# Mutating a nanobody against a DUF1805 domain-containing protein

A histidine on a helix was the most conspicuous residue of the site, surrounded in the starting model by aromatic, aliphatic and acidic side chains from the binder. It belonged to the target, a DUF1805 domain-containing protein from a Bdellovibrionales bacterium. The binder was a nanobody of 119 residues.

Target sequence: MTLNGYEKMRLDLAMPLLIIRGKRGFVSNPYMNASVCSRKTKEACAIVAGEIHSHHEMIEAKVIEVSDTARALGVRVGMTGGEALARFK

Starting nanobody: QVQLQESGGGLVQAGGSLRLSCAASGTTDDILLMGWYRQAPGKQREWVAGIILDDSIEYADFVKGRFTISRDNAKNTVFLQMNSLKPEDTAVYYCNRRGFLSRSSDSPWGKGTQVTVSS

Predicted structure:
Amino acid sequence: MTLNGYEKMRLDLAMPLLIIRGKRGFVSNPYMNASVCSRKTKEACAIVAGEIHSHHEMIEAKVIEVSDTARALGVRVGMTGGEALARFK
Amino acid sequence: QVQLQESGGGLVQAGGSLRLSCAASGTTDDILLMGWYRQAPGKQREWVAGIILDDSIEYADFVKGRFTISRDNAKNTVFLQMNSLKPEDTAVYYCNRRGFLSRSSDSPWGKGTQVTVSS
Repeated sequence: MTLNGYEKMRLDLAMPLLIIRGKRGFVSNPYMNASVCSRKTKEACAIVAGEIHSHHEMIEAKVIEVSDTARALGVRVGMTGGEALARFK
Repeated sequence: QVQLQESGGGLVQAGGSLRLSCAASGTTDDILLMGWYRQAPGKQREWVAGIILDDSIEYADFVKGRFTISRDNAKNTVFLQMNSLKPEDTAVYYCNRRGFLSRSSDSPWGKGTQVTVSS
């Protein structure tokens, strides 16, 4: 079940792995890079900068990488995580 | 542009309680993040608590169970119930929200509401 069309995920590794997923794509911290999304799944993803520890930080953080599909949806480097999520609704 | 109005601050003795309110007007945007921040004199504004994606709540570590964020049924007003107040909680408290409909959909900062906790 998705609340408001988005799903949050957290895995407590040494630094937390953080994801917010919409219907058309997801935002993640840098445990992965956008080229994996582009090469393997054609999935829309955007990677945000920095050491973030919570989802509120992810919404405010700067997008530093954008997969090909996310770029086609209008996501650009320099957007916030929240702006990227708007394209993934 | 979304307008936010904070209220409910005041002077209270240590150990006391206050309930802050944040009324939003002029918006129909979906909200990704609605939250409370605070700024003490000479310090940077810091996160206190917020509602994420309209369903989950995140608190700063220093809250330690003393504050509770909630929202009314119409989702126009967000509250911060502040219990067991300490002098270090003295600050101007701001609410702010993040929408996702435009690049400048974030709310501007309001004037805030002063909370002063005397020892």

Binding was never measured, and every structure and outcome here was computed. Numbering runs sequentially along each chain and follows no antibody scheme.

The histidine, target H56, was met by nanobody L33, W47, I52 and E58. Nearby, target E60 took a hydrogen bond from nanobody Y37 and a salt bridge from nanobody R98. Each candidate was made from the incumbent, the best design up to that point.

## L32R and R103Y

L32 in CDR1 rested against target I59 and G82, and R103 in CDR3 against target E83. With arginine and tyrosine in their respective places, the prediction was reduced binding. The candidate could not be placed reliably on the target. A charge in a nonpolar contact or the loss of one beside a glutamate might have been responsible.

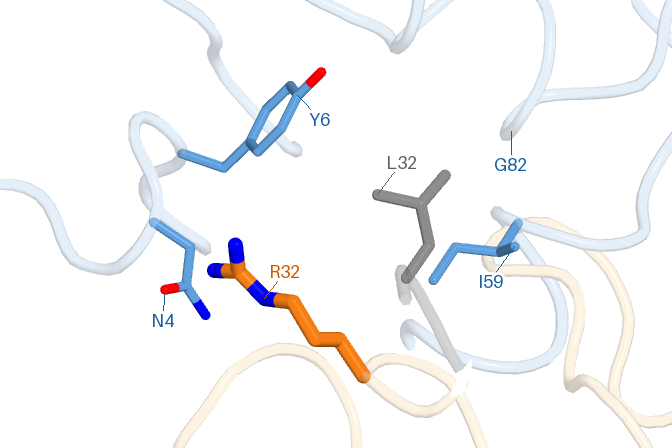
L32R, overlaid on the earlier pose, with the old side chain gray, the new one orange and target N4, Y6, I59 and G82 blue. In every panel, a dashed line is a polar contact in that particular model; the text counts only contacts that most of the models share.

## L32V

L32V shortened the same leucine beside target I59 and G82. It was evaluated alone, and the predicted effect on binding was unfavorable. No dependable pose emerged. Since valine is also hydrophobic, the position probably needed leucine's reach or shape as well.

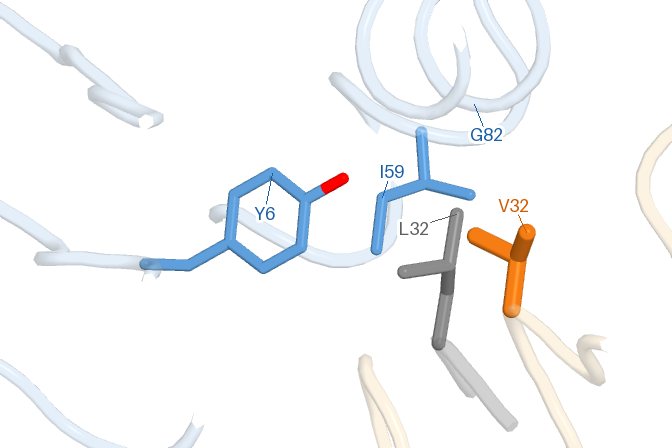
L32V beside target Y6, I59 and G82.

## L53I

L53 in CDR2 lay against target Y6, K8 and I20, with its backbone hydrogen-bonded to target N4. The L53I variant showed reduced predicted binding, and its placement was uncertain. Isoleucine matches leucine in size but branches at the beta carbon, next to the backbone, which may have spoiled the fit.

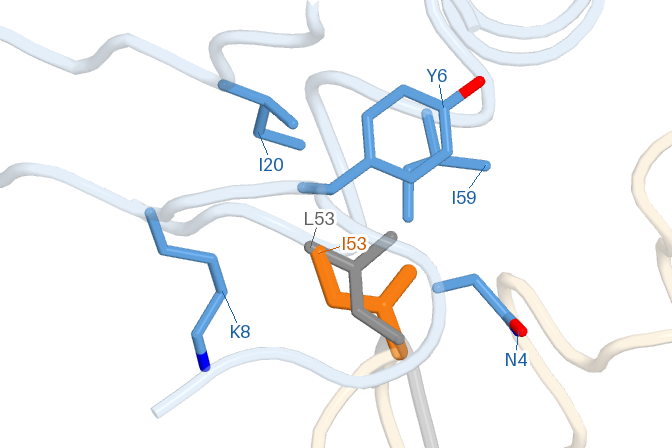
L53I among target N4, Y6, K8, I20 and I59.

## L33T and S56D

This candidate put threonine at L33, which touched target H56, I59 and E60, and aspartate at S56, which hydrogen-bonded to target K8. If tested, it would be expected to fall behind the incumbent. Its contacts could not be assigned. Threonine may have covered the helix poorly, but the two mutations were not separated.

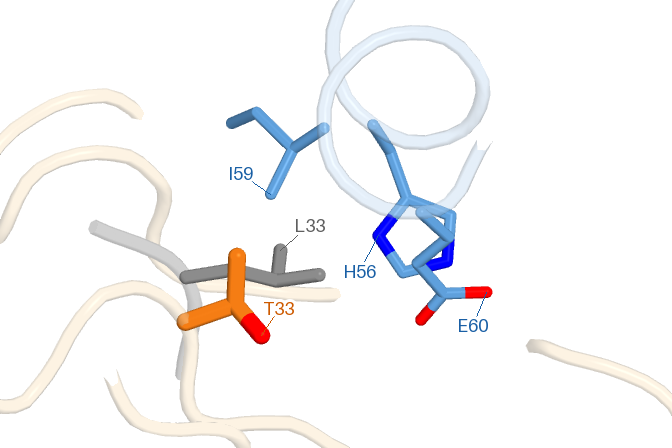
L33T facing target H56, I59 and E60.

## L53V

Valine replaced the leucine that contacted target N4, Y6, K8 and I20. The modelled affinity of L53V seemed lower than the incumbent's, and no convincing arrangement was found. Valine shares isoleucine's early branch and is smaller, again suggesting that hydrophobicity alone was insufficient here.

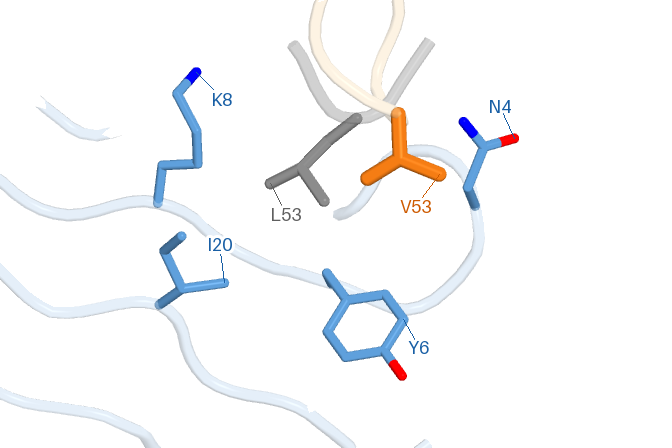
L53V near target N4, Y6, K8 and I20.

## E58D and R98K

Both mutations preserved charge. Nanobody E58 hydrogen-bonded to the backbone of target H55 and H56 and to the H56 side chain, while nanobody R98 paired with target E60. The prediction was weaker binding, with no trustworthy pose. Aspartate is shorter than glutamate, and lysine lacks arginine's broad hydrogen-bonding group, so either could have upset the polar geometry.

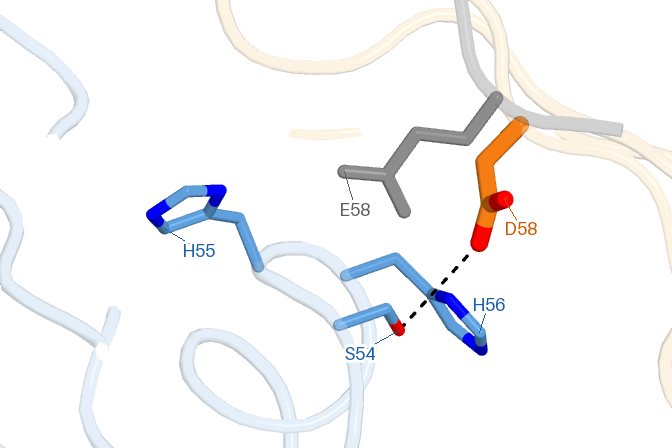
E58D beside target S54, H55 and H56.

## D54L and R98Y

D54L replaced an aspartate that grazed target N4, and R98Y replaced the salt-bridge partner of target E60. Evaluated together, they were predicted to be unfavorable. The complex was too uncertain to interpret, although losing the charge pair was a plausible cost. The starting design remained the incumbent.

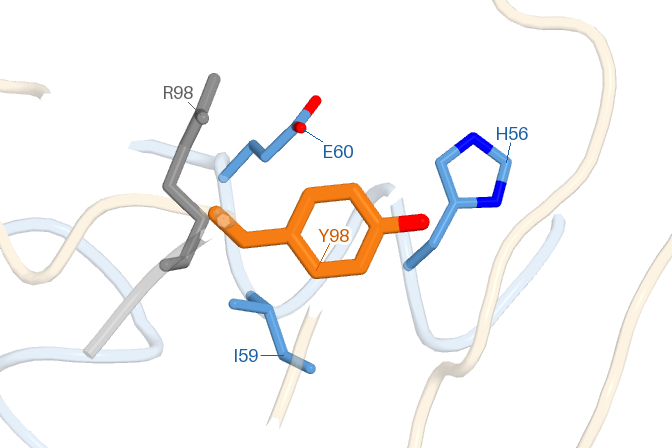
R98Y, superimposed on the earlier pose, with target H56, I59 and E60.

## F100L

F100 in CDR3 only brushed target Y6 and A86. The F100L variant showed improved predicted binding and became the incumbent. Leucine settled against target Y6, A86 and K89, and nanobody S104 gained backbone and side-chain hydrogen bonds to target E83. The smaller, nonplanar side chain probably fitted where the ring could not, letting the loop sit closer.

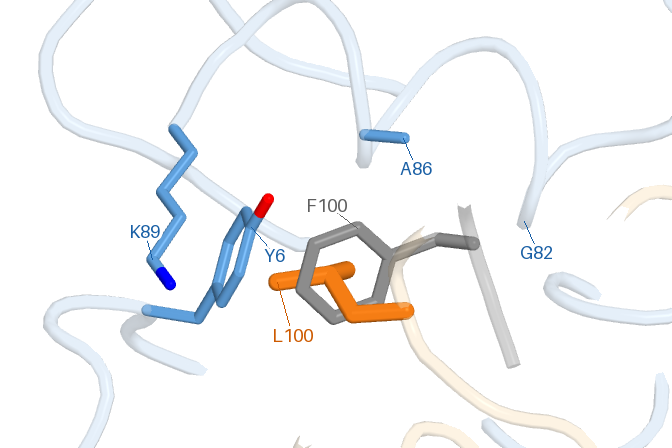
F100L with target Y6, G82, A86 and K89.

## D54Q

In the new incumbent, D54 made only glancing contact with target L3 and N4. If tested, D54Q would be expected to trail that design. It yielded no reliable pose, and such faint contacts did not explain the loss.

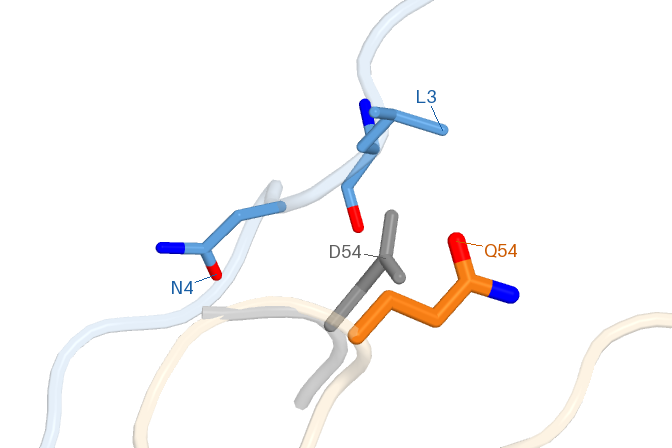
D54Q next to target L3 and N4.

## L32Q and L53S

Two leucines became polar: L32, which lay on target I59 and G82, and L53, which lay on target Y6, K8 and I20. The computed affinity appeared far lower than the incumbent's, and the candidate found no clear position. Stripping nonpolar surface from both loops was the likely cause, though each mutation's share was unknown.

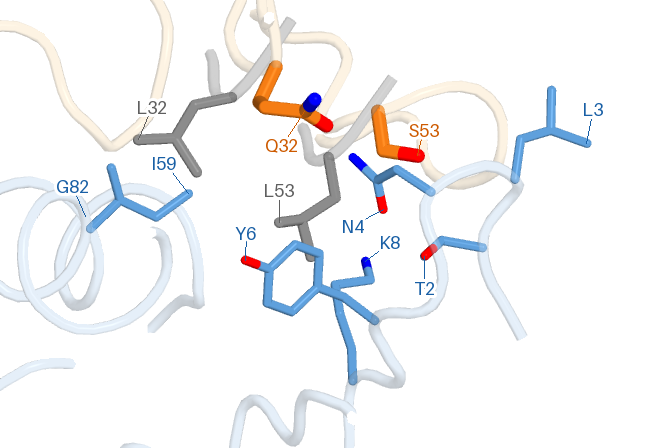
L53S and L32Q, overlaid on the earlier pose, with target residues including Y6, K8, I59 and G82.

## R98Y

R98Y was now made alone, in a design where the arginine merely skimmed target I59, E60 and T80. The prediction was greatly reduced binding, without a credible pose. Those light contacts understated the cost. Arginine's charge may still have mattered near target E60, or the rigid ring may have lacked room.

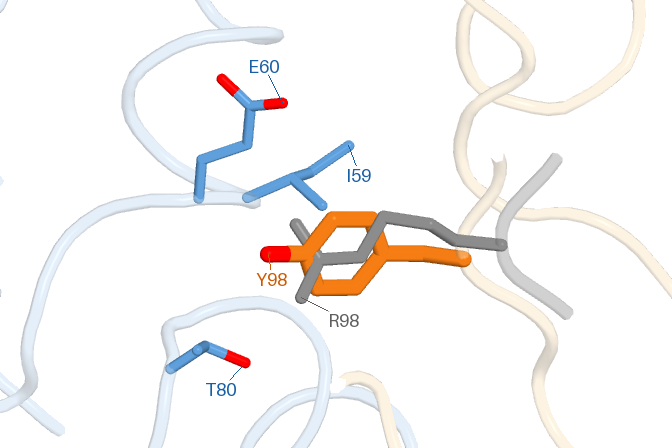
R98Y near target I59, E60 and T80.

## L53M

Methionine replaced the leucine that met target N4, Y6, K8 and I20. On evaluation, the predicted effect was about neutral, and L53 was kept. Methionine preserved the packing and reached target L3, but lacked the backbone bond to target N4. Nanobody D55 gained a salt bridge to target K8 and nanobody E58 a hydrogen bond to target S54, while nanobody I52 lost target I59. Like leucine, methionine has no beta branch, which may be why it was tolerated where isoleucine and valine were not.

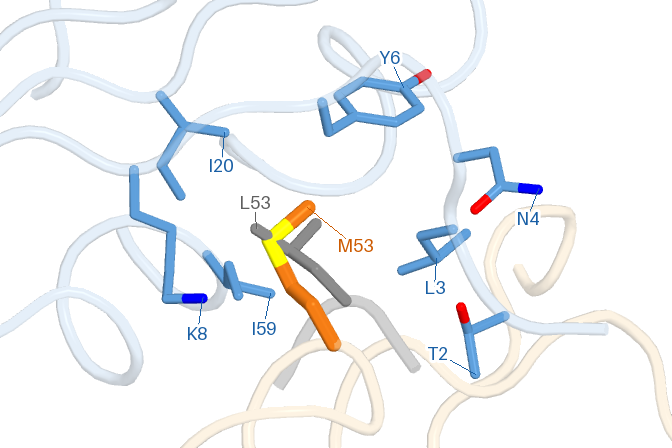
L53M among target residues including L3, N4, Y6, K8 and I20.

## L33N

L33 leaned on target H56 and I59. The L33N variant showed sharply reduced predicted binding and could not be positioned with confidence. Asparagine is close to leucine in size, so the penalty probably came from pressing a polar amide against a largely nonpolar patch. That reading also fitted the earlier candidate containing L33T.

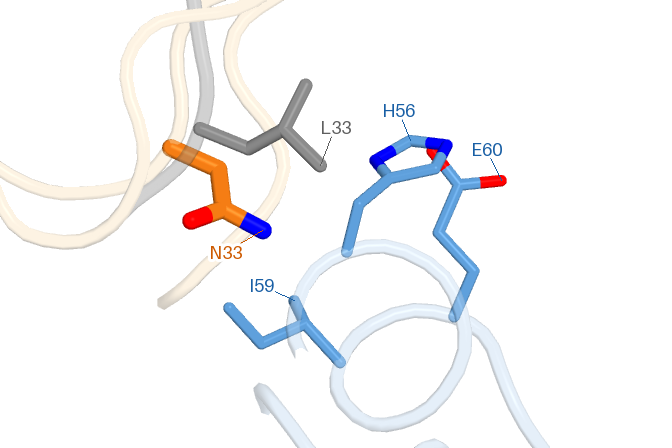
L33N facing target H56, I59 and E60.

## N96I

N96, at the base of CDR3, had no persistent contact with the target. If tested, N96I would be expected to come out ahead, and it joined F100L in the incumbent. Isoleucine itself only grazed target E60. Elsewhere, nanobody L32 gained target Y6 and nanobody D54 gained target N4, while nanobody L33 and L53 lost their packing on target H56 and K8, respectively. The benefit may have been indirect, through the seating of the loops.

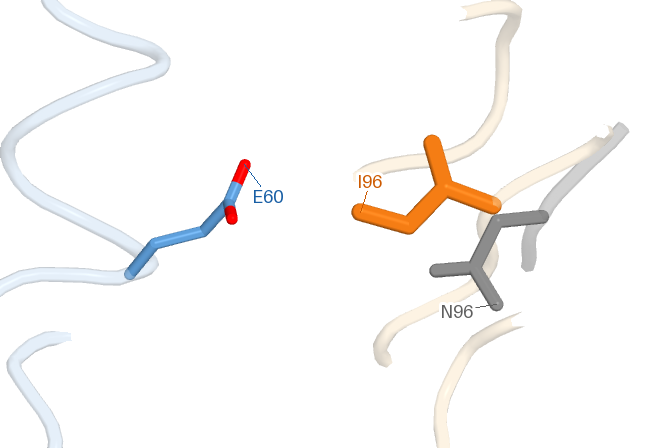
N96I with target E60.

## S56D and S104H

Two serines changed: S56, which touched and hydrogen-bonded to target K8, became aspartate, and S104, whose backbone bonded to target E83, became histidine. The modelled affinity seemed higher, and both mutations were carried forward.

Nanobody H104 kept the backbone bond, made a side-chain bond to target E83 and lay against target M79 and E83. Nanobody D56 still touched target K8, without the hydrogen bond. Packing on target E60 passed from nanobody L33 to I96 and R98. The histidine's larger polar surface offered a plausible explanation, but neither mutation was tried alone.

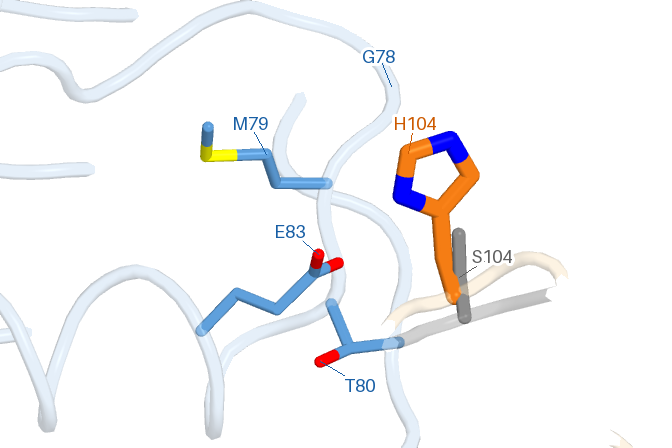
S104H beside target G78, M79, T80 and E83.

## D55S

D55S altered an aspartate that scarcely reached target T2 and L3. The prediction was essentially unchanged binding, so D55 stayed. Serine made the same marginal contacts, and nanobody D56 gained a salt bridge to target K8. Position 55 probably contributed little, and the added charge pair brought no evident net benefit.

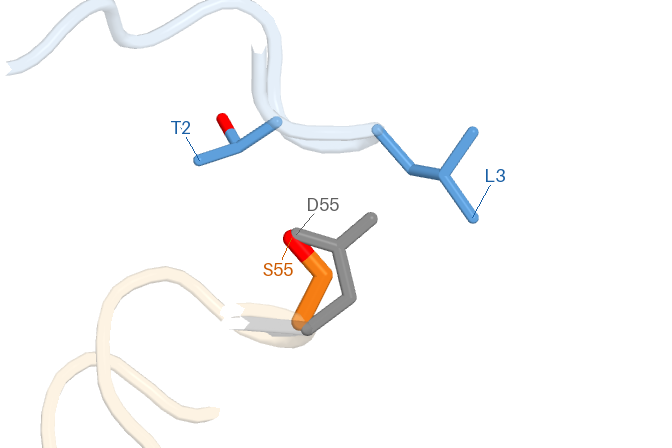
D55S near target T2 and L3.

## D30G and D54Q

D30, originally paired with target K89, by now had no stable partner, while D54 rested on target N4. D30G and D54Q were evaluated together, and the predicted call was unfavorable. Glycine made no lasting contact, glutamine still met target N4, and nanobody L33 regained target E60. The contacts did not account for the decline, though D54Q had also lost on its own.

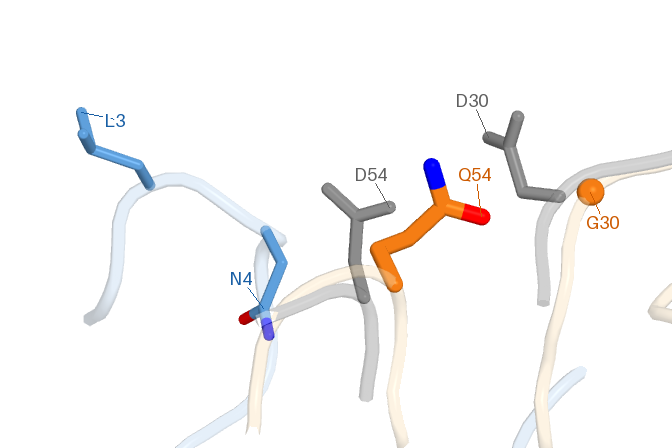
D54Q and D30G with target L3 and N4.

## P108A

P108 in CDR3 hardly touched target E60. The P108A variant showed much weaker predicted binding. Alanine had no steady partner, and nanobody L32, I96 and H104 lost their packing on target Y6, E60 and M79, respectively. New contacts from nanobody L33 and E58 to the target helix did not compensate. Proline restricts the backbone, so it may have held CDR3 in a shape that supported the wider interface.

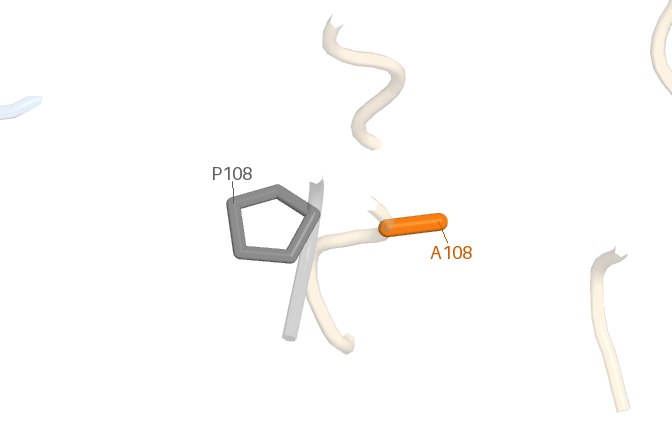
P108A, with the earlier binder overlaid on the new pose and no target residue near enough to draw.

## I96N

I96, which now sat against target E60, was returned to asparagine. If tested, I96N would be expected to finish behind the incumbent, so isoleucine was retained. Asparagine made no consistent contact, nanobody L32 lost target Y6, and nanobody H104 lost target M79 and its side-chain bond to target E83. Starting contacts reappeared, from nanobody D30 to target K89 and from nanobody L33 and Y37 to target E60. The reversal supported the inference that position 96 influenced how the whole nanobody sat.

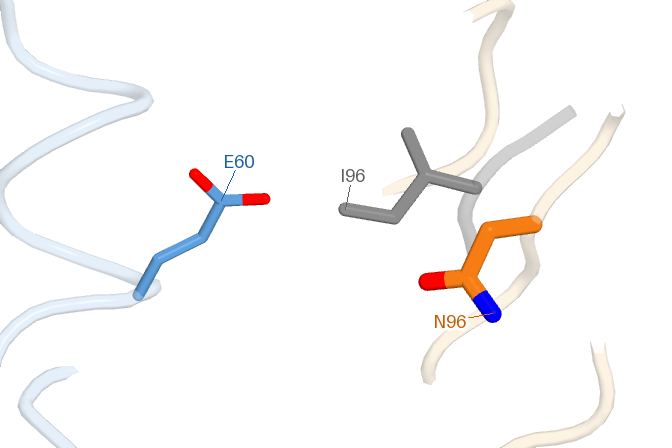
I96N with target E60.

## The design with S56D, N96I, F100L and S104H

The best design overall carried these four mutations. It was predicted to be far better than the start, with moderate confidence in its modelled interface.

Final nanobody: QVQLQESGGGLVQAGGSLRLSCAASGTTDDILLMGWYRQAPGKQREWVAGIILDDDIEYADFVKGRFTISRDNAKNTVFLQMNSLKPEDTAVYYCIRRGLLSRHSDSPWGKGTQVTVSS

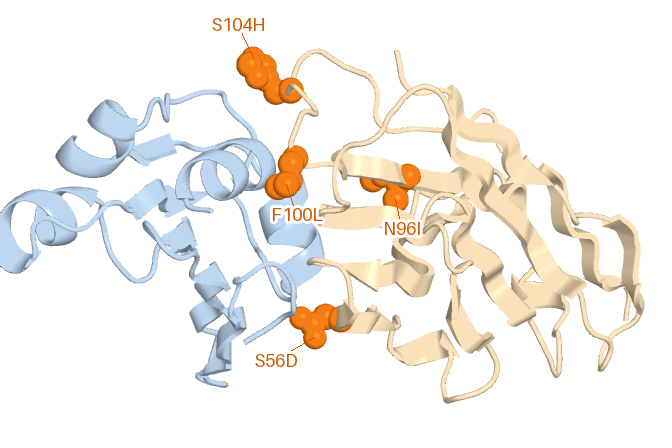
The final complex, with the target pale blue, the nanobody pale orange and the side chains that differ from the start as orange spheres.

## What the target wanted from a binder

The predictions favored leucines on the target's nonpolar patches: nanobody L32 on target Y6 and G82, L33 on target I59, L53 on target Y6 and I20, and L100 on target A86 and K89. Shape appeared to matter, since leucine outperformed phenylalanine at position 100 and methionine was the only tolerated substitute tried at 53. Nanobody W47 and I52 covered target H56 but were never varied.

Around these, the favored design placed E58 against target K8, H55 and H56, and R98 against target E60. Its H104 on target M79 and E83 and its D56 beside target K8 were supported only as a pair. Isoleucine at 96, proline at 108 and aspartate at 54 were preferred despite modest contacts, whereas position 55 accepted serine.

The predictions argued against valine at 32, beta-branched residues at 53, polar replacements for the CDR1 and CDR2 leucines, and tyrosine at 98. They also disfavored making the conservative swaps at 58 and 98 together, and warned against treating a residue as expendable merely because it touched the target lightly.